The target is a YrhB domain-containing protein from Streptomycetaceae: MLTEDEATALVMEQLALVEEKYWRNRPERERPAGPECLFAIGRMDQVSFGWIAYWTFREIVEGRAKGPRLAGNGPFLVDRENGTVHQAGTARSPQHYVTEYERARRTG

The starting design, a 91-residue minibinder, is the first lead: GFKKLIKKLEKEIEKEAEKEGIKLSDGKLSSKEIQKVNEIVFKIVKKVAKKTKNKKDKKFLEKLIKGDLSPPQYLIKGGKIEIELELNLNL

At the site, binder Tyr74 and Ile76 pair backbone to backbone with Ala71 and Arg69 of a target strand, while binder Leu75 rests on target Phe57. The binder's second helix meets target loop residues Gly72, Thr90 and Ala91, and binder loops form salt bridges with target Arg26 and Arg92. All structures and binding outcomes here are computed, not measured.

Does Gln73→Asp/Ile76→Val strengthen, weaken or preserve binding?

Prediction: It weakens binding greatly. In the lead, binder loop residue Gln73 lies against target Trp55, and binder Ile76 pairs with target Arg69. The variant cannot be placed reliably on the target. A carboxylate beside an aromatic ring may be costly, but this pair alone cannot separate the two changes.

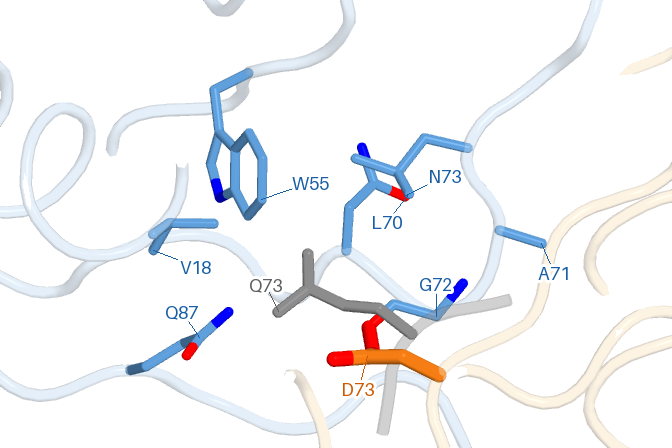
Gln73→Asp near target Trp55, Leu70 and Gln87, with the old side chain gray, the new one orange and target residues blue. These views use one predicted model apiece and draw its polar contacts as dashes; only those that persist from model to model count as bonds in the text.

Is Leu89→Phe an improvement or a regression over the current lead?

Prediction: Neither; it performs about on par. Neither side chain makes a lasting target contact from this binder loop position, so the larger ring probably has nothing to grip. Binder Gln73 loses its contact with target Trp55 at no evident cost. The change is not kept.

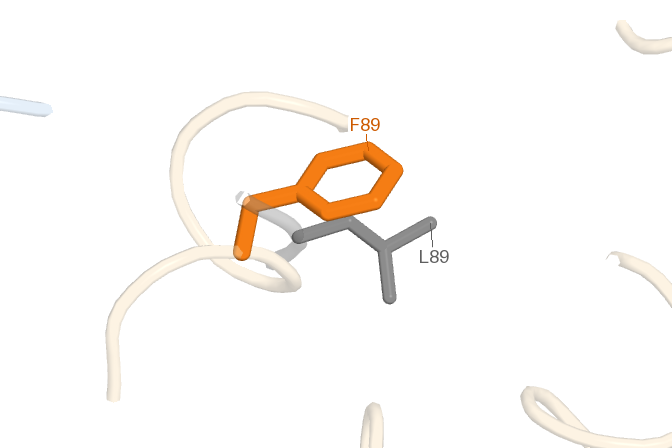
Leu89→Phe, with no target residue near enough to draw.

True or false: Ile76→Val on its own would favor binding.

Prediction: False; binding is essentially unaffected. Valine, also branched and well suited to strands, keeps the backbone hydrogen bond with target Arg69, and binder Asp68 gains a hydrogen bond to target Tyr97. This points to Gln73→Asp as the likely problem in the first variant. The lead keeps isoleucine.

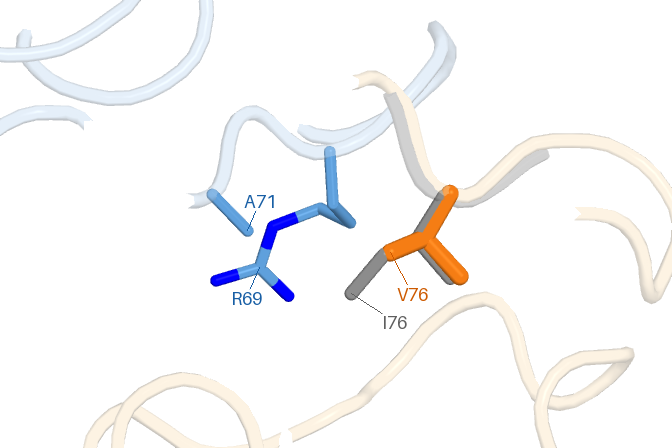
Ile76→Val beside target Arg69 and Ala71.

Can Asn38→Gln/Gln73→Lys out-bind the current lead?

Prediction: No, it falls far short. Binder Asn38, on the second helix, hydrogen-bonds to the backbone of target Gly72 and touches target Thr90. Glutamine may overreach that spot, while lysine brings a charge toward target Trp55. No dependable binding arrangement emerges, and either change could be responsible.

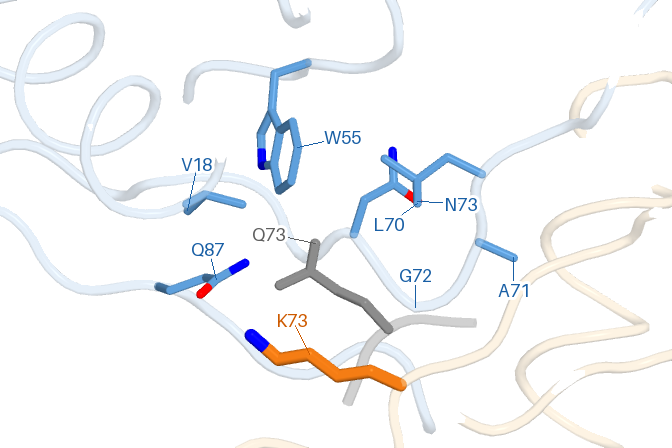
Gln73→Lys, overlaid on the earlier pose, near target Trp55, Leu70 and Gln87.

What is the best estimate for Ile34→Trp: stronger, weaker or unchanged binding?

Prediction: Much weaker. Binder Ile34 reaches from the second helix to target Arg69 and Ala71, the same residues that pair with the binder's strand. With tryptophan, the binder's placement becomes uncertain. The bulky indole probably crowds that pairing.

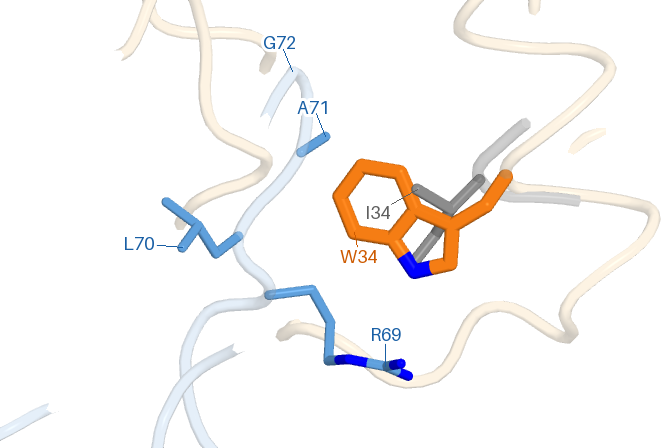
Ile34→Trp, overlaid on the earlier pose, with target Arg69 through Gly72.

In terms of binding, is Leu75→Tyr a step forward or back?

Prediction: A step back. Binder Leu75 gives target Phe57 a nonpolar partner, whereas the tyrosine variant has no well-defined fit. A longer, rigid side chain with a polar tip may suit this hydrophobic patch less well.

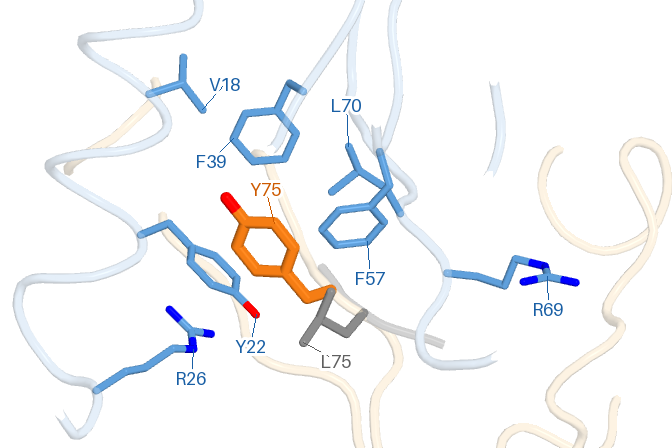
Leu75→Tyr among target Tyr22, Phe39, Phe57 and Leu70.

True or false: relative to the current lead, Ile76→Trp would favor binding.

Prediction: False; it strongly disfavors binding. The backbone bond to target Arg69 can no longer be assigned, because the whole complex is uncertain. Since valine is tolerated here, the position seems to need a compact side chain, even though its hydrogen bond comes from the main chain.

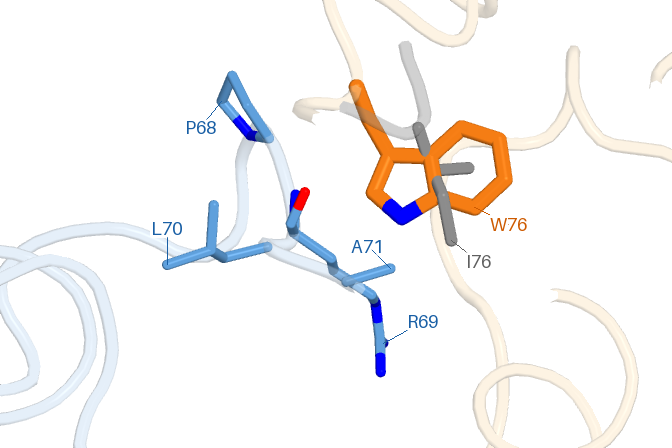
Ile76→Trp alongside target Pro68 through Ala71.

Can Tyr74→Arg/Glu86→Gln bind better than the current lead?

Prediction: No, it does far worse. Binder Tyr74 pairs with the backbone of target Ala71 and covers both that residue and Gly72, while binder Glu86 only grazes target Asn25. The variant finds no convincing position. Losing an aromatic ring over these small residues is the more plausible cause, though neither change is tested alone.

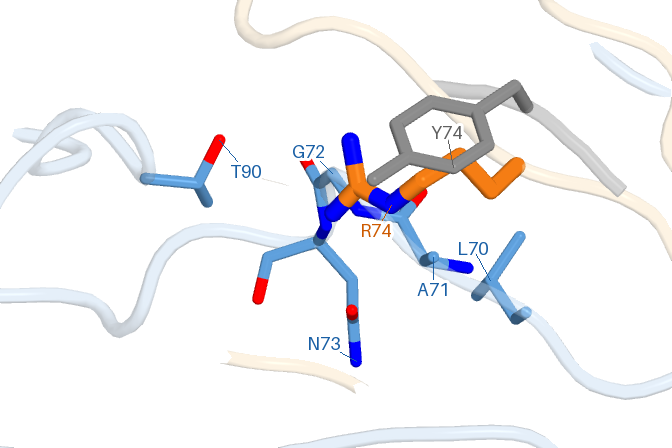
Tyr74→Arg, overlaid on the earlier pose, near target Ala71, Gly72 and Thr90.

Would Leu29→Lys strengthen, weaken or preserve binding?

Prediction: It would weaken it. Binder Leu29, in a loop, makes a backbone hydrogen bond to target Arg69. Lysine merely brushes that arginine, and binder Ile34 loses its contact with it too. Repulsion between the two positive side chains may push them apart.

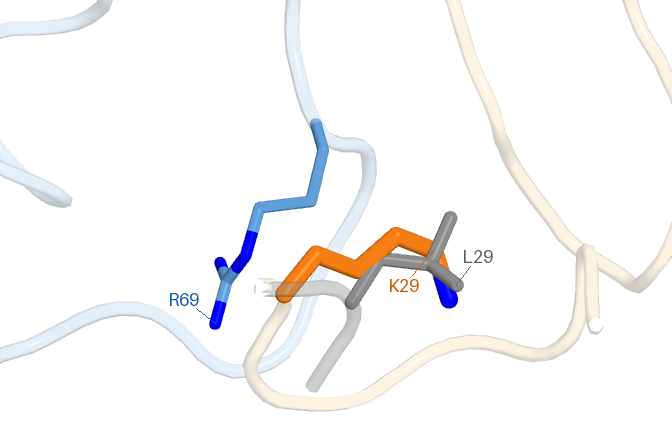
Leu29→Lys next to target Arg69.

Is Leu29→Trp/Ile76→Asp an improvement or a regression?

Prediction: A large regression. Both original binder residues hydrogen-bond to target Arg69 through their backbones, and the variant has no trustworthy docking geometry. Aspartate might look attractive near an arginine, but it is a poor strand former and removes nonpolar surface. The bulk of tryptophan could also contribute.

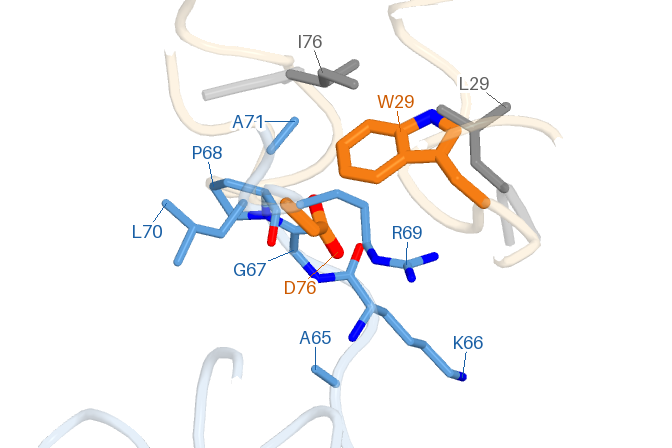
Leu29→Trp/Ile76→Asp, overlaid on the earlier pose, with target Ala65 through Ala71.

True or false: Asp68→Ser/Leu75→His would favor binding.

Prediction: False; it disfavors binding by a wide margin. Binder Asp68 forms a salt bridge with target Arg92 and leans on target Tyr97. Serine lacks the charge for that bridge, and histidine offers target Phe57 a more polar partner than leucine. Either could explain why the variant's position is unresolved.

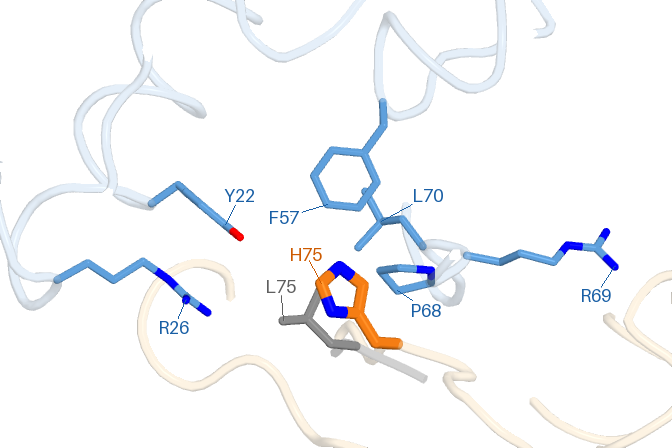
Leu75→His near target Phe57, Pro68 and Leu70.

Can Leu75→Ala/Ile76→Ala out-bind the current lead?

Prediction: No, it trails far behind. The lead's contacts with target Phe57 and Arg69 give way to an ill-defined complex. Alanine retains the backbone groups needed for pairing, so side-chain packing or strand preference probably matters as well. The starting design remains the lead.

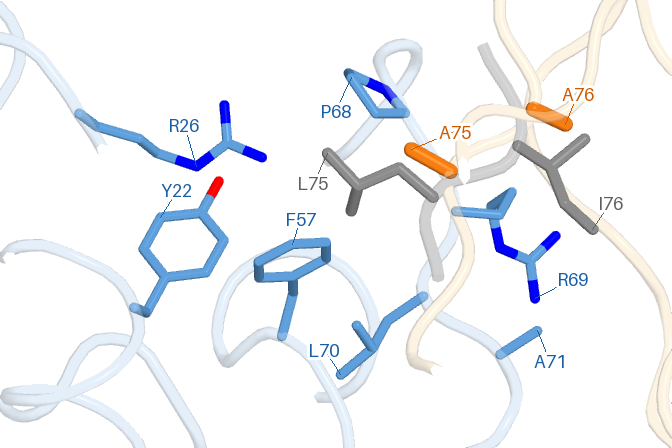
Leu75→Ala/Ile76→Ala, overlaid on the earlier pose, near target Phe57, Arg69 and Leu70.

Does Pro72→Phe/Leu87→Glu make binding stronger, weaker or much the same?

Prediction: Stronger, and this variant becomes the lead. Binder position 87 trades leucine's packing against target Lys21 and Tyr22 for a salt bridge and packing with target Arg24. Binder position 72 only skims target Ala71 and Gly72 with either side chain. Elsewhere, binder Asp68 gains backbone hydrogen bonds with target Thr90 and Ala91, while binder Gln73 leaves target Trp55. An acid suits this basic stretch of target helix, but the two changes' contributions are not separated.

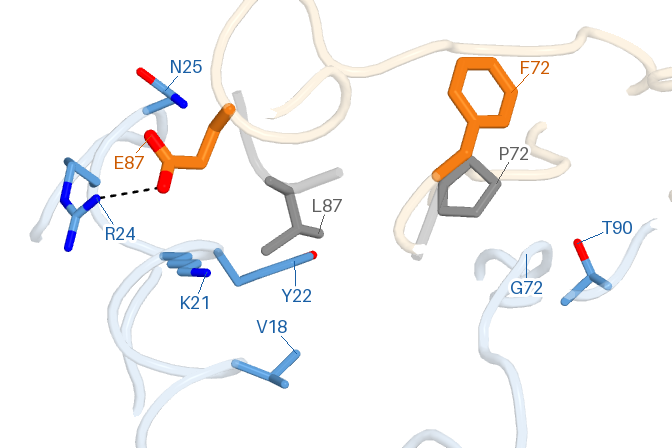
Pro72→Phe/Leu87→Glu with target Lys21, Tyr22, Arg24, Gly72 and Thr90.

Is Leu69→Asn/Phe72→Pro an improvement or a regression over this new lead?

Prediction: An improvement, and both changes are carried forward along with Glu87. Binder Leu69 rests on target Ala91, whereas asparagine makes a backbone hydrogen bond to target Tyr97. Binder Ser70 now meets target Gly89 and bonds to the backbone of target Thr90, which binder Pro71 also touches. Binder Ile34 and Asn38 give up some packing. The polar residue, the restored proline or both may reshape the loop to follow the target more closely.

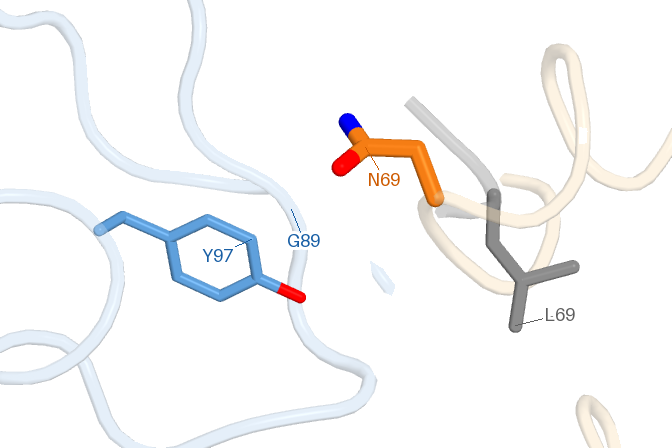
Leu69→Asn near target Gly89 and Tyr97, with the old binder overlaid on the new pose.

True or false: relative to the current lead, Ser70→Ile would favor binding.

Prediction: False; it sharply disfavors binding. Binder Ser70 sits against target Gly89 and hydrogen-bonds with target Thr90, while isoleucine hardly reaches target Gln87. Binder Asn69 loses its bond to target Tyr97 and binder Pro71 leaves target Ala91, although binder Ile34 regains target Ala71. This close approach apparently needs serine's small size, its hydroxyl or both.

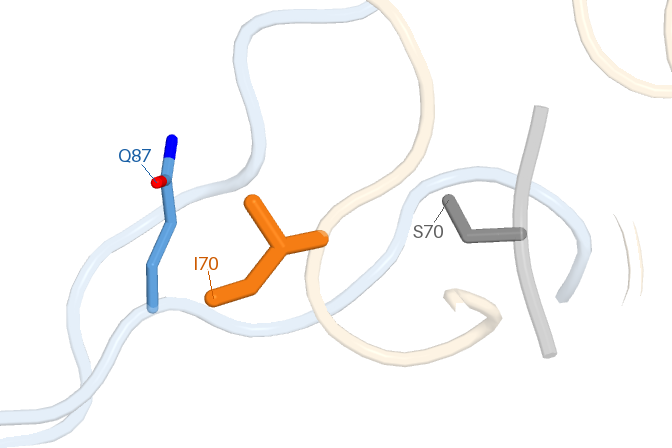
Ser70→Ile near target Gln87, with the old binder overlaid on the new pose.

Can Phe42→Leu/Lys66→Glu bind more tightly than the current lead?

Prediction: No, it falls short. Binder Phe42 presses on target Ala91, which leucine scarcely reaches, and binder position 66 has no stable target contact with either charge. Binder Asn38 and Tyr74 also lose contacts with target Gly72, as does binder Pro71 with target Ala91. The missing ring is the likelier cause, but the charge reversal cannot be excluded.

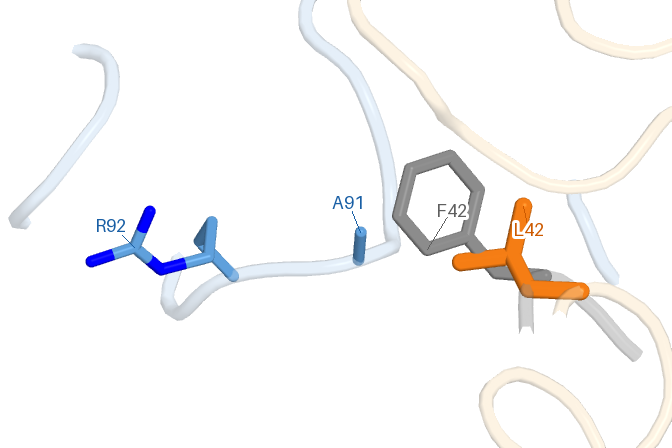
Phe42→Leu beside target Ala91 and Arg92.

Does Asn38→Asp strengthen, weaken or preserve binding?

Prediction: It strengthens binding, and the change is kept. Aspartate preserves the hydrogen bond to the backbone of target Gly72 and adds one to target Thr90, while binder Glu84 loses contact with target Tyr22. Nearly identical in shape to asparagine, aspartate accepts hydrogen bonds at both side-chain oxygens, which probably suits a spot offering a backbone NH and a hydroxyl.

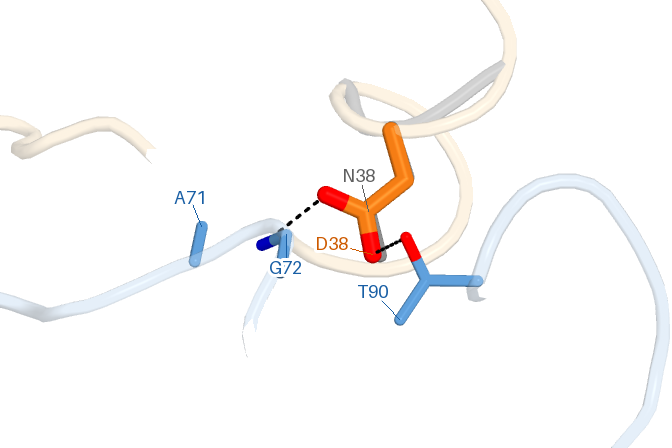
Asn38→Asp with target Ala71, Gly72 and Thr90.

The best design overall carries Asn38→Asp/Leu69→Asn/Leu87→Glu and is predicted to bind far better than the start, with a confidently modelled interface: GFKKLIKKLEKEIEKEAEKEGIKLSDGKLSSKEIQKVDEIVFKIVKKVAKKTKNKKDKKFLEKLIKGDNSPPQYLIKGGKIEIELEENLNL

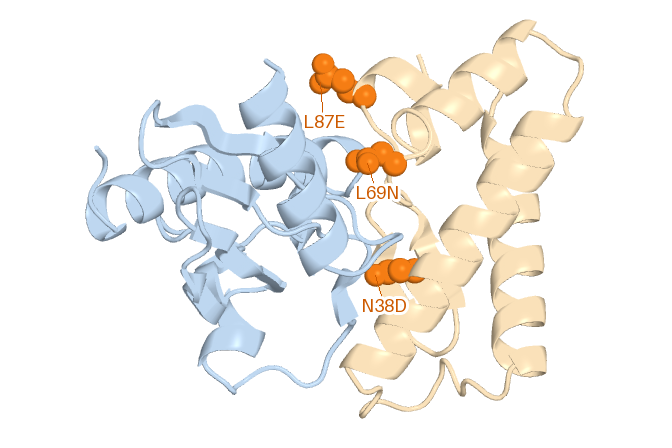
The whole final complex, with the target pale blue, the binder pale orange and side chains that differ from the start as orange spheres.

The predictions favor a binder whose strand pairs with target Arg69 and Ala71 and carries well-fitted side chains: tyrosine at 74 over target Ala71 and Gly72, leucine at 75 against target Phe57, Pro68 and Leu70, and isoleucine or valine at 76. Binder Leu29 adds a backbone bond to target Arg69.

Around the target loop from Gly89 to Ala91, they favor short polar residues supported by rings. Binder Asp38 links target Gly72 and Thr90, binder Ser70 bonds to target Thr90, and binder Asn69 reaches target Tyr97 through its backbone, while binder Pro71 and Phe42 cover target Ala91. At the edge, acids appear to suit the target's arginines, with binder Glu87 meeting Arg24 when introduced and binder Glu82 pairing with Arg26 in the final design.

The predictions argue against tryptophan at binder positions 34 and 76, tyrosine at 75, isoleucine at 70 and lysine at 29. Charged residues at 73, 74 and 76, and histidine or alanine at 75, also look unfavorable, though that evidence comes only from paired changes.